# Side-chain changes in a minibinder against a cyanobacterial M48 peptidase

The target is a peptidase M48 domain-containing protein, possibly one domain of it, from an unclassified member of the Cyanobacteriota. Its site combines histidine-rich and acidic patches with a short strand and flanking loops. All structures and binding outcomes here are computational predictions, not measured values.

Target sequence: MSKIETLNLGLTYLATVRHLSLNPEMVDLLEKEDYQVSVCNWISSHIATVNHILDRHLNACHNCFFRWERRSIQVLAAPLAQSFGIDGLCNLQTKPITILIDVGRVHPDDWLGLVVHEYSHAHIGFPGHDHRFISVLSHLCLGLGLEPPERQETTEHLRHWPYATPITDPLALWLGYSGWEPLWAEQSTTENQ

Starting 63-residue binder: MELSRELVEVLKRTVQEENGNKEFSKEELAEKAFEKYLEWSIDSDLPGLTNEEIYEQIEEKLD

Initially, the binder's first helix lies against target Glu25, Ser83 and Phe84. The end of its second helix and the following loop meet target Asp87, His117, Glu118, His121, Arg159 and His160. Every substitution below is in the binder, and each variant is compared with the parent sequence, the best design up to that point.

## p.Asp43Ser/p.Asp45Ser/p.Leu46Pro

This variant scores above the starting design and becomes the parent sequence. Binder Asp43 sits near target Glu118, and binder Asp45 near target Asp87, so the serines plausibly relieve charge repulsion. Ser43 hydrogen-bonds to target Glu118 and Gly88, while Ser45 bonds through its backbone to target Asp87. A salt bridge to target Arg105 is lost, as is position 46's backbone bond to target His160.

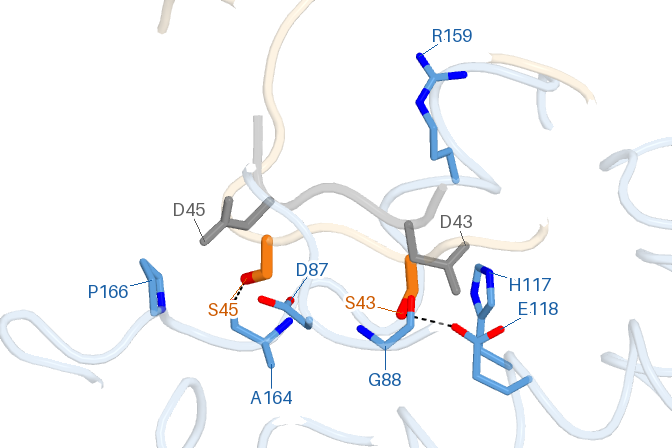
p.Asp43Ser/p.Asp45Ser near target Asp87, Gly88, His117 and Glu118, with old side chains gray, new ones orange and target residues blue. Here and below, any dashes link polar atoms that lie close in one sampled model; the text goes by what most predictions agree on, which may be fewer bonds.

## p.Glu6Lys/p.Ile42Asp/p.Pro47Arg

The combination is a poorer predicted binder, and the model cannot place it reliably. In the parent sequence, Glu6 and Pro47 contribute little contact, whereas Ile42 rests against target Ile86 and Arg159. Putting a charge in that partly hydrophobic setting may be costly in this pose, but the three effects cannot be separated.

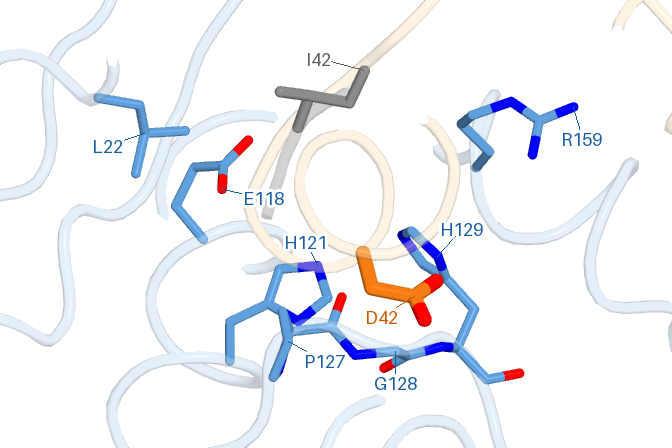
p.Ile42Asp laid onto the parent pose, near target His121, Pro127, His129 and Arg159.

## p.Tyr37His/p.Leu49Phe

By the model, this pair is less likely to bind. Position 37 only grazes target Arg159 with either side chain. Phe49 gains a backbone hydrogen bond to that arginine, but binder Ile42 and Ser43 lose bonds to target His117, Gly88 and Glu118, which may outweigh the gain.

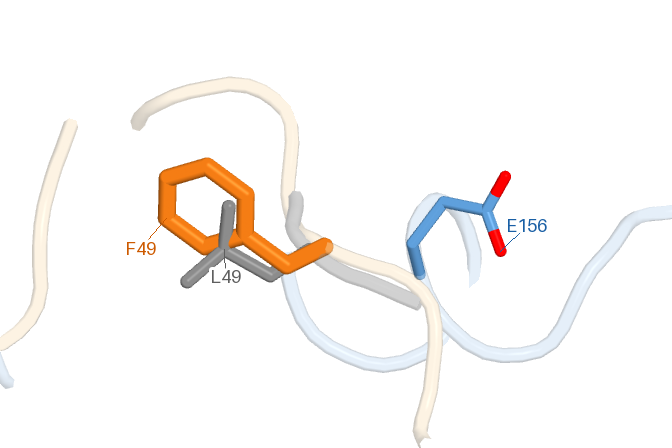
p.Leu49Phe near target Glu156, with the old binder laid onto the new pose.

## p.Leu7Ser/p.Ser45Tyr

The variant scores far below the parent sequence, with no dependable pose. Serine removes the hydrophobic bulk that binder Leu7 sets against target Phe84. Tyrosine adds a rigid ring where the loop bonds to target Asp87, and either change could be responsible.

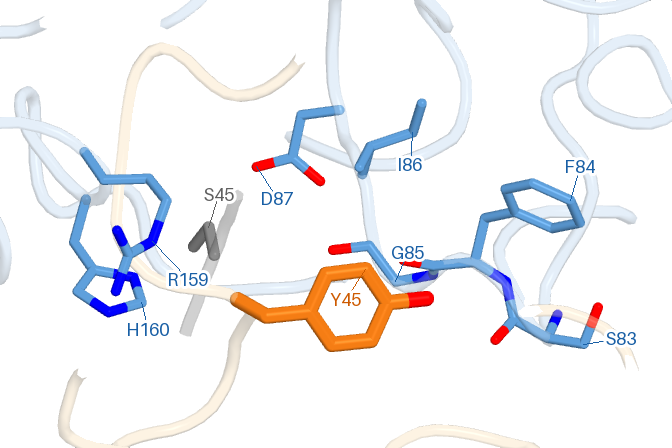
p.Ser45Tyr laid onto the parent pose, near target Ile86, Asp87, Arg159 and His160.

## p.Ser4Phe/p.Ser43Asp

These substitutions give a poorer predicted binder whose placement is uncertain. Phenylalanine lacks the hydroxyl of binder Ser4, a residue that hydrogen-bonds to the backbone of target Ser83. Asp43 probably restores the repulsion with target Glu118.

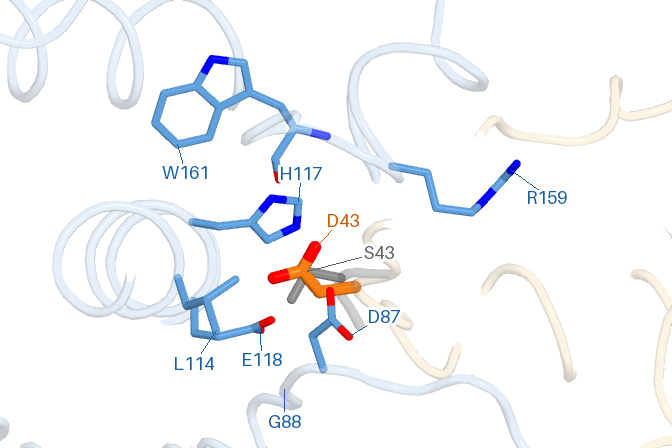
p.Ser43Asp near target Asp87, Gly88, His117 and Glu118.

## p.Leu7Gln/p.Leu38Phe/p.Ile42Tyr

This variant scores below the parent sequence, and its docking is unresolved. Gln7 offers target Phe84 a polar partner in place of leucine, and Tyr42 may crowd the space beside target Ile86. Binder Leu38 only skims target Arg159, so its contacts explain little.

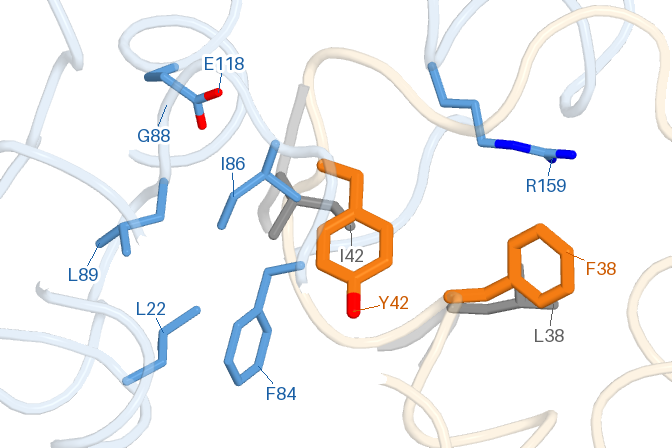
p.Ile42Tyr/p.Leu38Phe near target Phe84, Ile86, Leu89 and Arg159.

## p.Ser45Ile/p.Asn51Val

The model finds this pair less likely to bind and settles on no pose. Valine cannot reproduce the polar side chain of binder Asn51, which hydrogen-bonds to target Arg159. Branched, nonpolar Ile45 may also be poorly suited to the neighborhood of target Asp87.

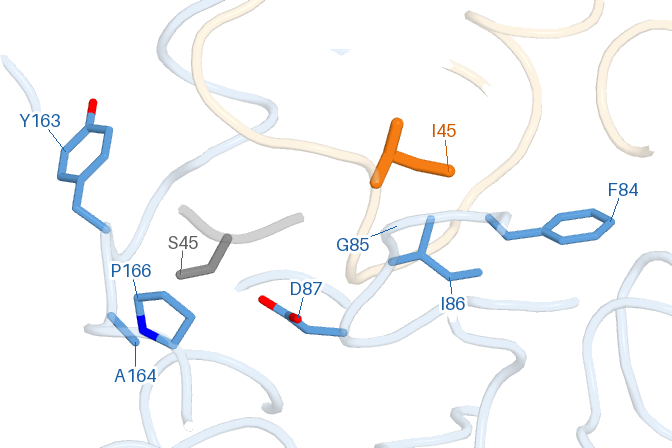
p.Ser45Ile laid onto the parent pose, near target Gly85, Ile86 and Asp87.

## p.Ile42Asp/p.Leu49Phe

Together these make a better predicted binder, and both are carried forward. The pose shifts: position 42 leaves target Ile86 for Pro127 and Gly128, with backbone bonds to target His121 and Gly128. Phe49 bonds through its backbone to target Arg159, and binder Trp40 gains packing against target Asn23 and Phe84.

The loop appears to slide by two residues, with binder Ser44 inheriting much of Ile42's role and Ser45 that of Ser43. Both substitutions appeared earlier in lower-scoring variants, so their value seems to depend on the accompanying changes.

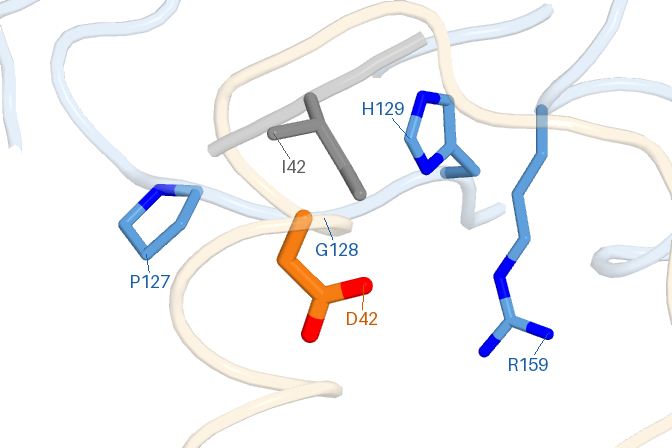
p.Ile42Asp near target Pro127, Gly128, His129 and Arg159, with the old binder laid onto the new pose.

## p.Glu2Lys/p.Thr14Leu

This variant scores above the parent sequence and replaces it. Position 2 has no persistent target contact before or after, and position 14 merely brushes target Asn23. Binder Ser43 gains contact with target Leu22 while binder Val10 loses touch with target Phe84, an exchange that does not clearly explain the improvement.

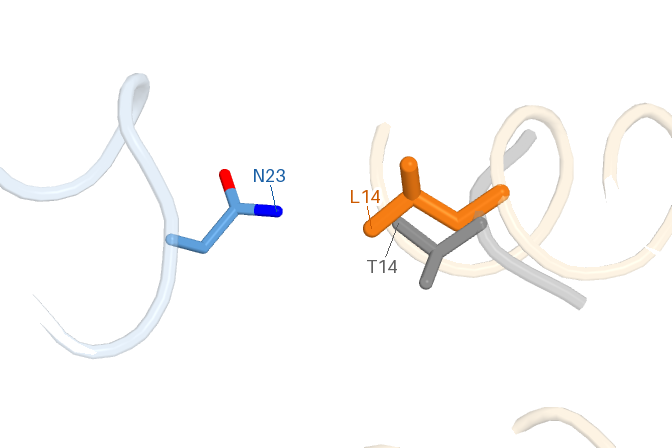
p.Thr14Leu beside target Asn23.

## p.Arg13Gln/p.Ser45Arg

By the model, this variant is more likely to bind, and it becomes the parent sequence. Gln13 gives up a salt bridge to target Glu25. Arg45 retains backbone bonds to target Gly88 and Glu118 and forms a salt bridge with target Asp87. It also lies along target Leu114 and His117 and hydrogen-bonds to the backbone of target His160, Trp161 and Pro162.

A long side chain with a positive, hydrogen-donating tip suits this acidic pocket. Arg45 is therefore the likelier source of the gain, although it is not tested alone.

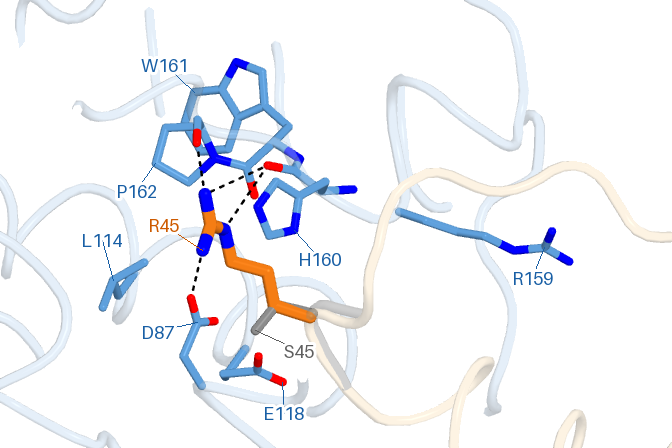
p.Ser45Arg among target Asp87, Leu114, Glu118, His160, Trp161 and Pro162.

## p.Leu7Met/p.Arg45Asn

The result is a much poorer predicted binder that the model cannot dock with confidence. Asparagine lacks the charge and reach that let binder Arg45 link target Asp87 to the His160–Pro162 loop. Met7 stays hydrophobic, though it could fit target Phe84 less well than leucine.

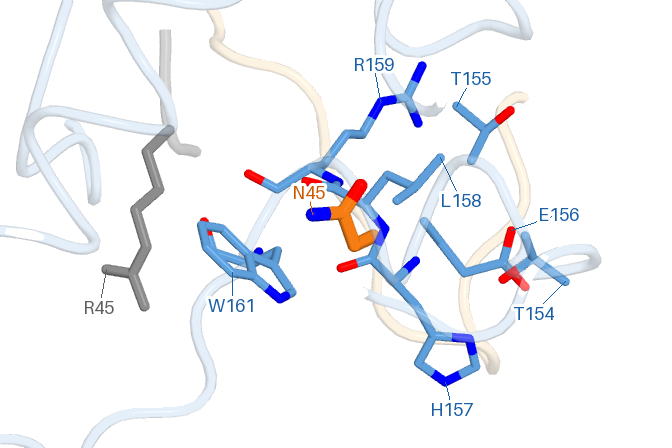
p.Arg45Asn laid onto the parent pose, near target Glu156, Arg159 and Trp161.

## p.Pro47Arg/p.Gly48Glu/p.Phe49Leu

This variant scores far below the parent sequence. Arg47 gains a salt bridge with target Asp87 but approaches the like charge of target Arg105. Glu48 rests on target His160, while Leu49 loses the backbone bond to target Arg159. Binder Ser4, Val10 and Asp42 also lose contacts with target Ser83, Phe84 and His121, respectively. Replacing both proline and glycine may reshape the loop at a cost that the new contacts cannot repay.

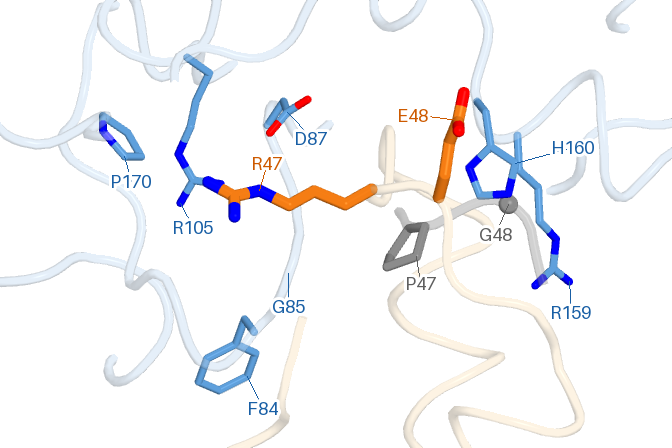
p.Pro47Arg/p.Gly48Glu near target Gly85, Asp87, Arg105 and His160.

## p.Ser41Lys/p.Ile54Met

The pair is far less likely to bind, by the model, and yields no trustworthy pose. Both original residues make only glancing contact with target Arg159. Lys41 might be repelled by it, but these contacts do not account for so large a drop.

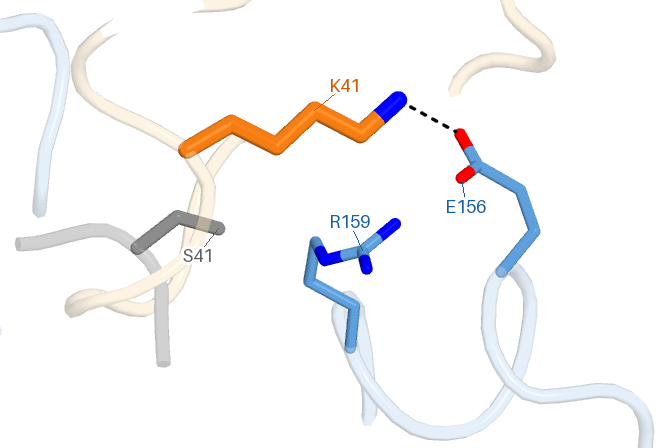
p.Ser41Lys near target Glu156 and Arg159.

## p.Ser44Ile/p.Arg45Val

This is a much poorer predicted binder, without a settled placement. Binder Ser44 nestles against target Ile86 and Leu89 while its backbone bonds to target His117, His121 and His129. Adjacent branched side chains may distort that arrangement, and Val45 cannot supply arginine's salt bridge or side-chain hydrogen bonds.

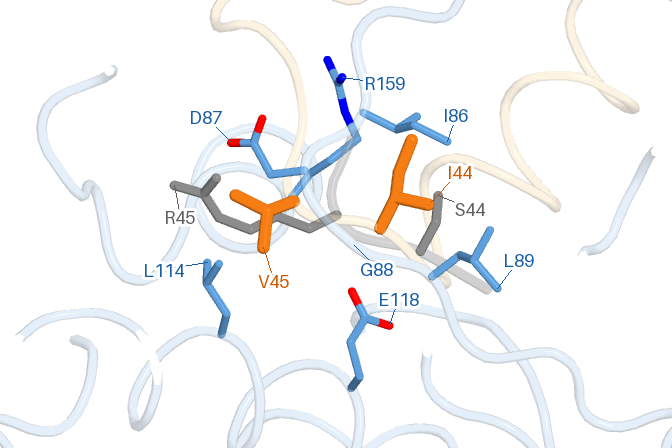
p.Arg45Val/p.Ser44Ile near target Ile86, Asp87, Leu89 and Glu118.

## p.Asp42Thr/p.Pro47Leu

The variant falls far below the parent sequence in score, and its position on the target is unclear. Binder Asp42 sits against target Pro127 and Gly128, and binder Pro47 against target Gly85. Since Asp42's hydrogen bonds use its backbone, altered loop geometry is a plausible cause.

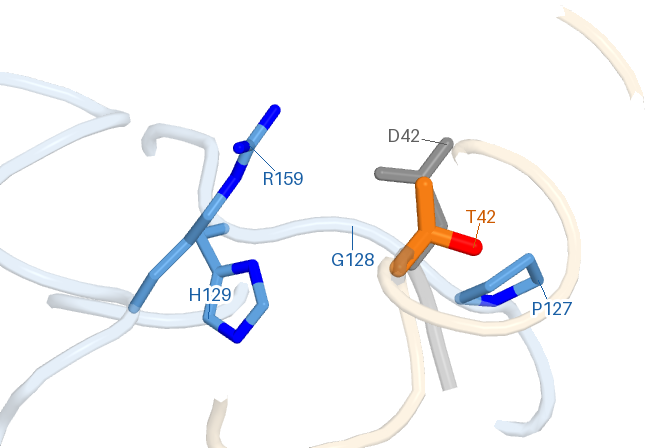
p.Asp42Thr near target Pro127, Gly128, His129 and Arg159.

## What this target wants from a binder

The best design carries p.Glu2Lys/p.Arg13Gln/p.Thr14Leu/p.Ile42Asp/p.Asp43Ser/p.Asp45Arg/p.Leu46Pro/p.Leu49Phe. It scores far above the start and has a confidently predicted interface.

Final sequence: MKLSRELVEVLKQLVQEENGNKEFSKEELAEKAFEKYLEWSDSSRPPGFTNEEIYEQIEEKLD

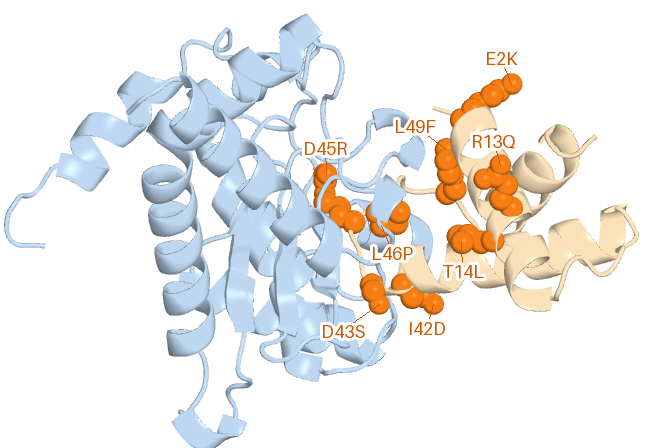
The final complex, with the target pale blue, the binder pale orange and side chains that differ from the start as orange spheres.

The predictions favor an interface centered on binder residues 42–47. Asp42, Ser43 and Ser44 offer compact side chains and backbone bonds to target Cys90, Gly128 and the histidine cluster. Arg45 supplies length and positive charge beside target Asp87 and Glu118, and Pro46 and Pro47 probably hold the loop's shape.

On one flank, the model favors hydrophobic Leu7, Val10 and Trp40 against target Phe84, with polar Ser4 at target Ser83. On the other, binder Asn51 and the backbone of Phe49 hydrogen-bond to target Arg159.

The predictions argue against acidic residues facing target Asp87 or Glu118, polar replacements for binder Leu7, shortening Arg45 and replacing Pro47. Because substitutions always come in groups, these preferences are inferences, and they may change when the pose shifts.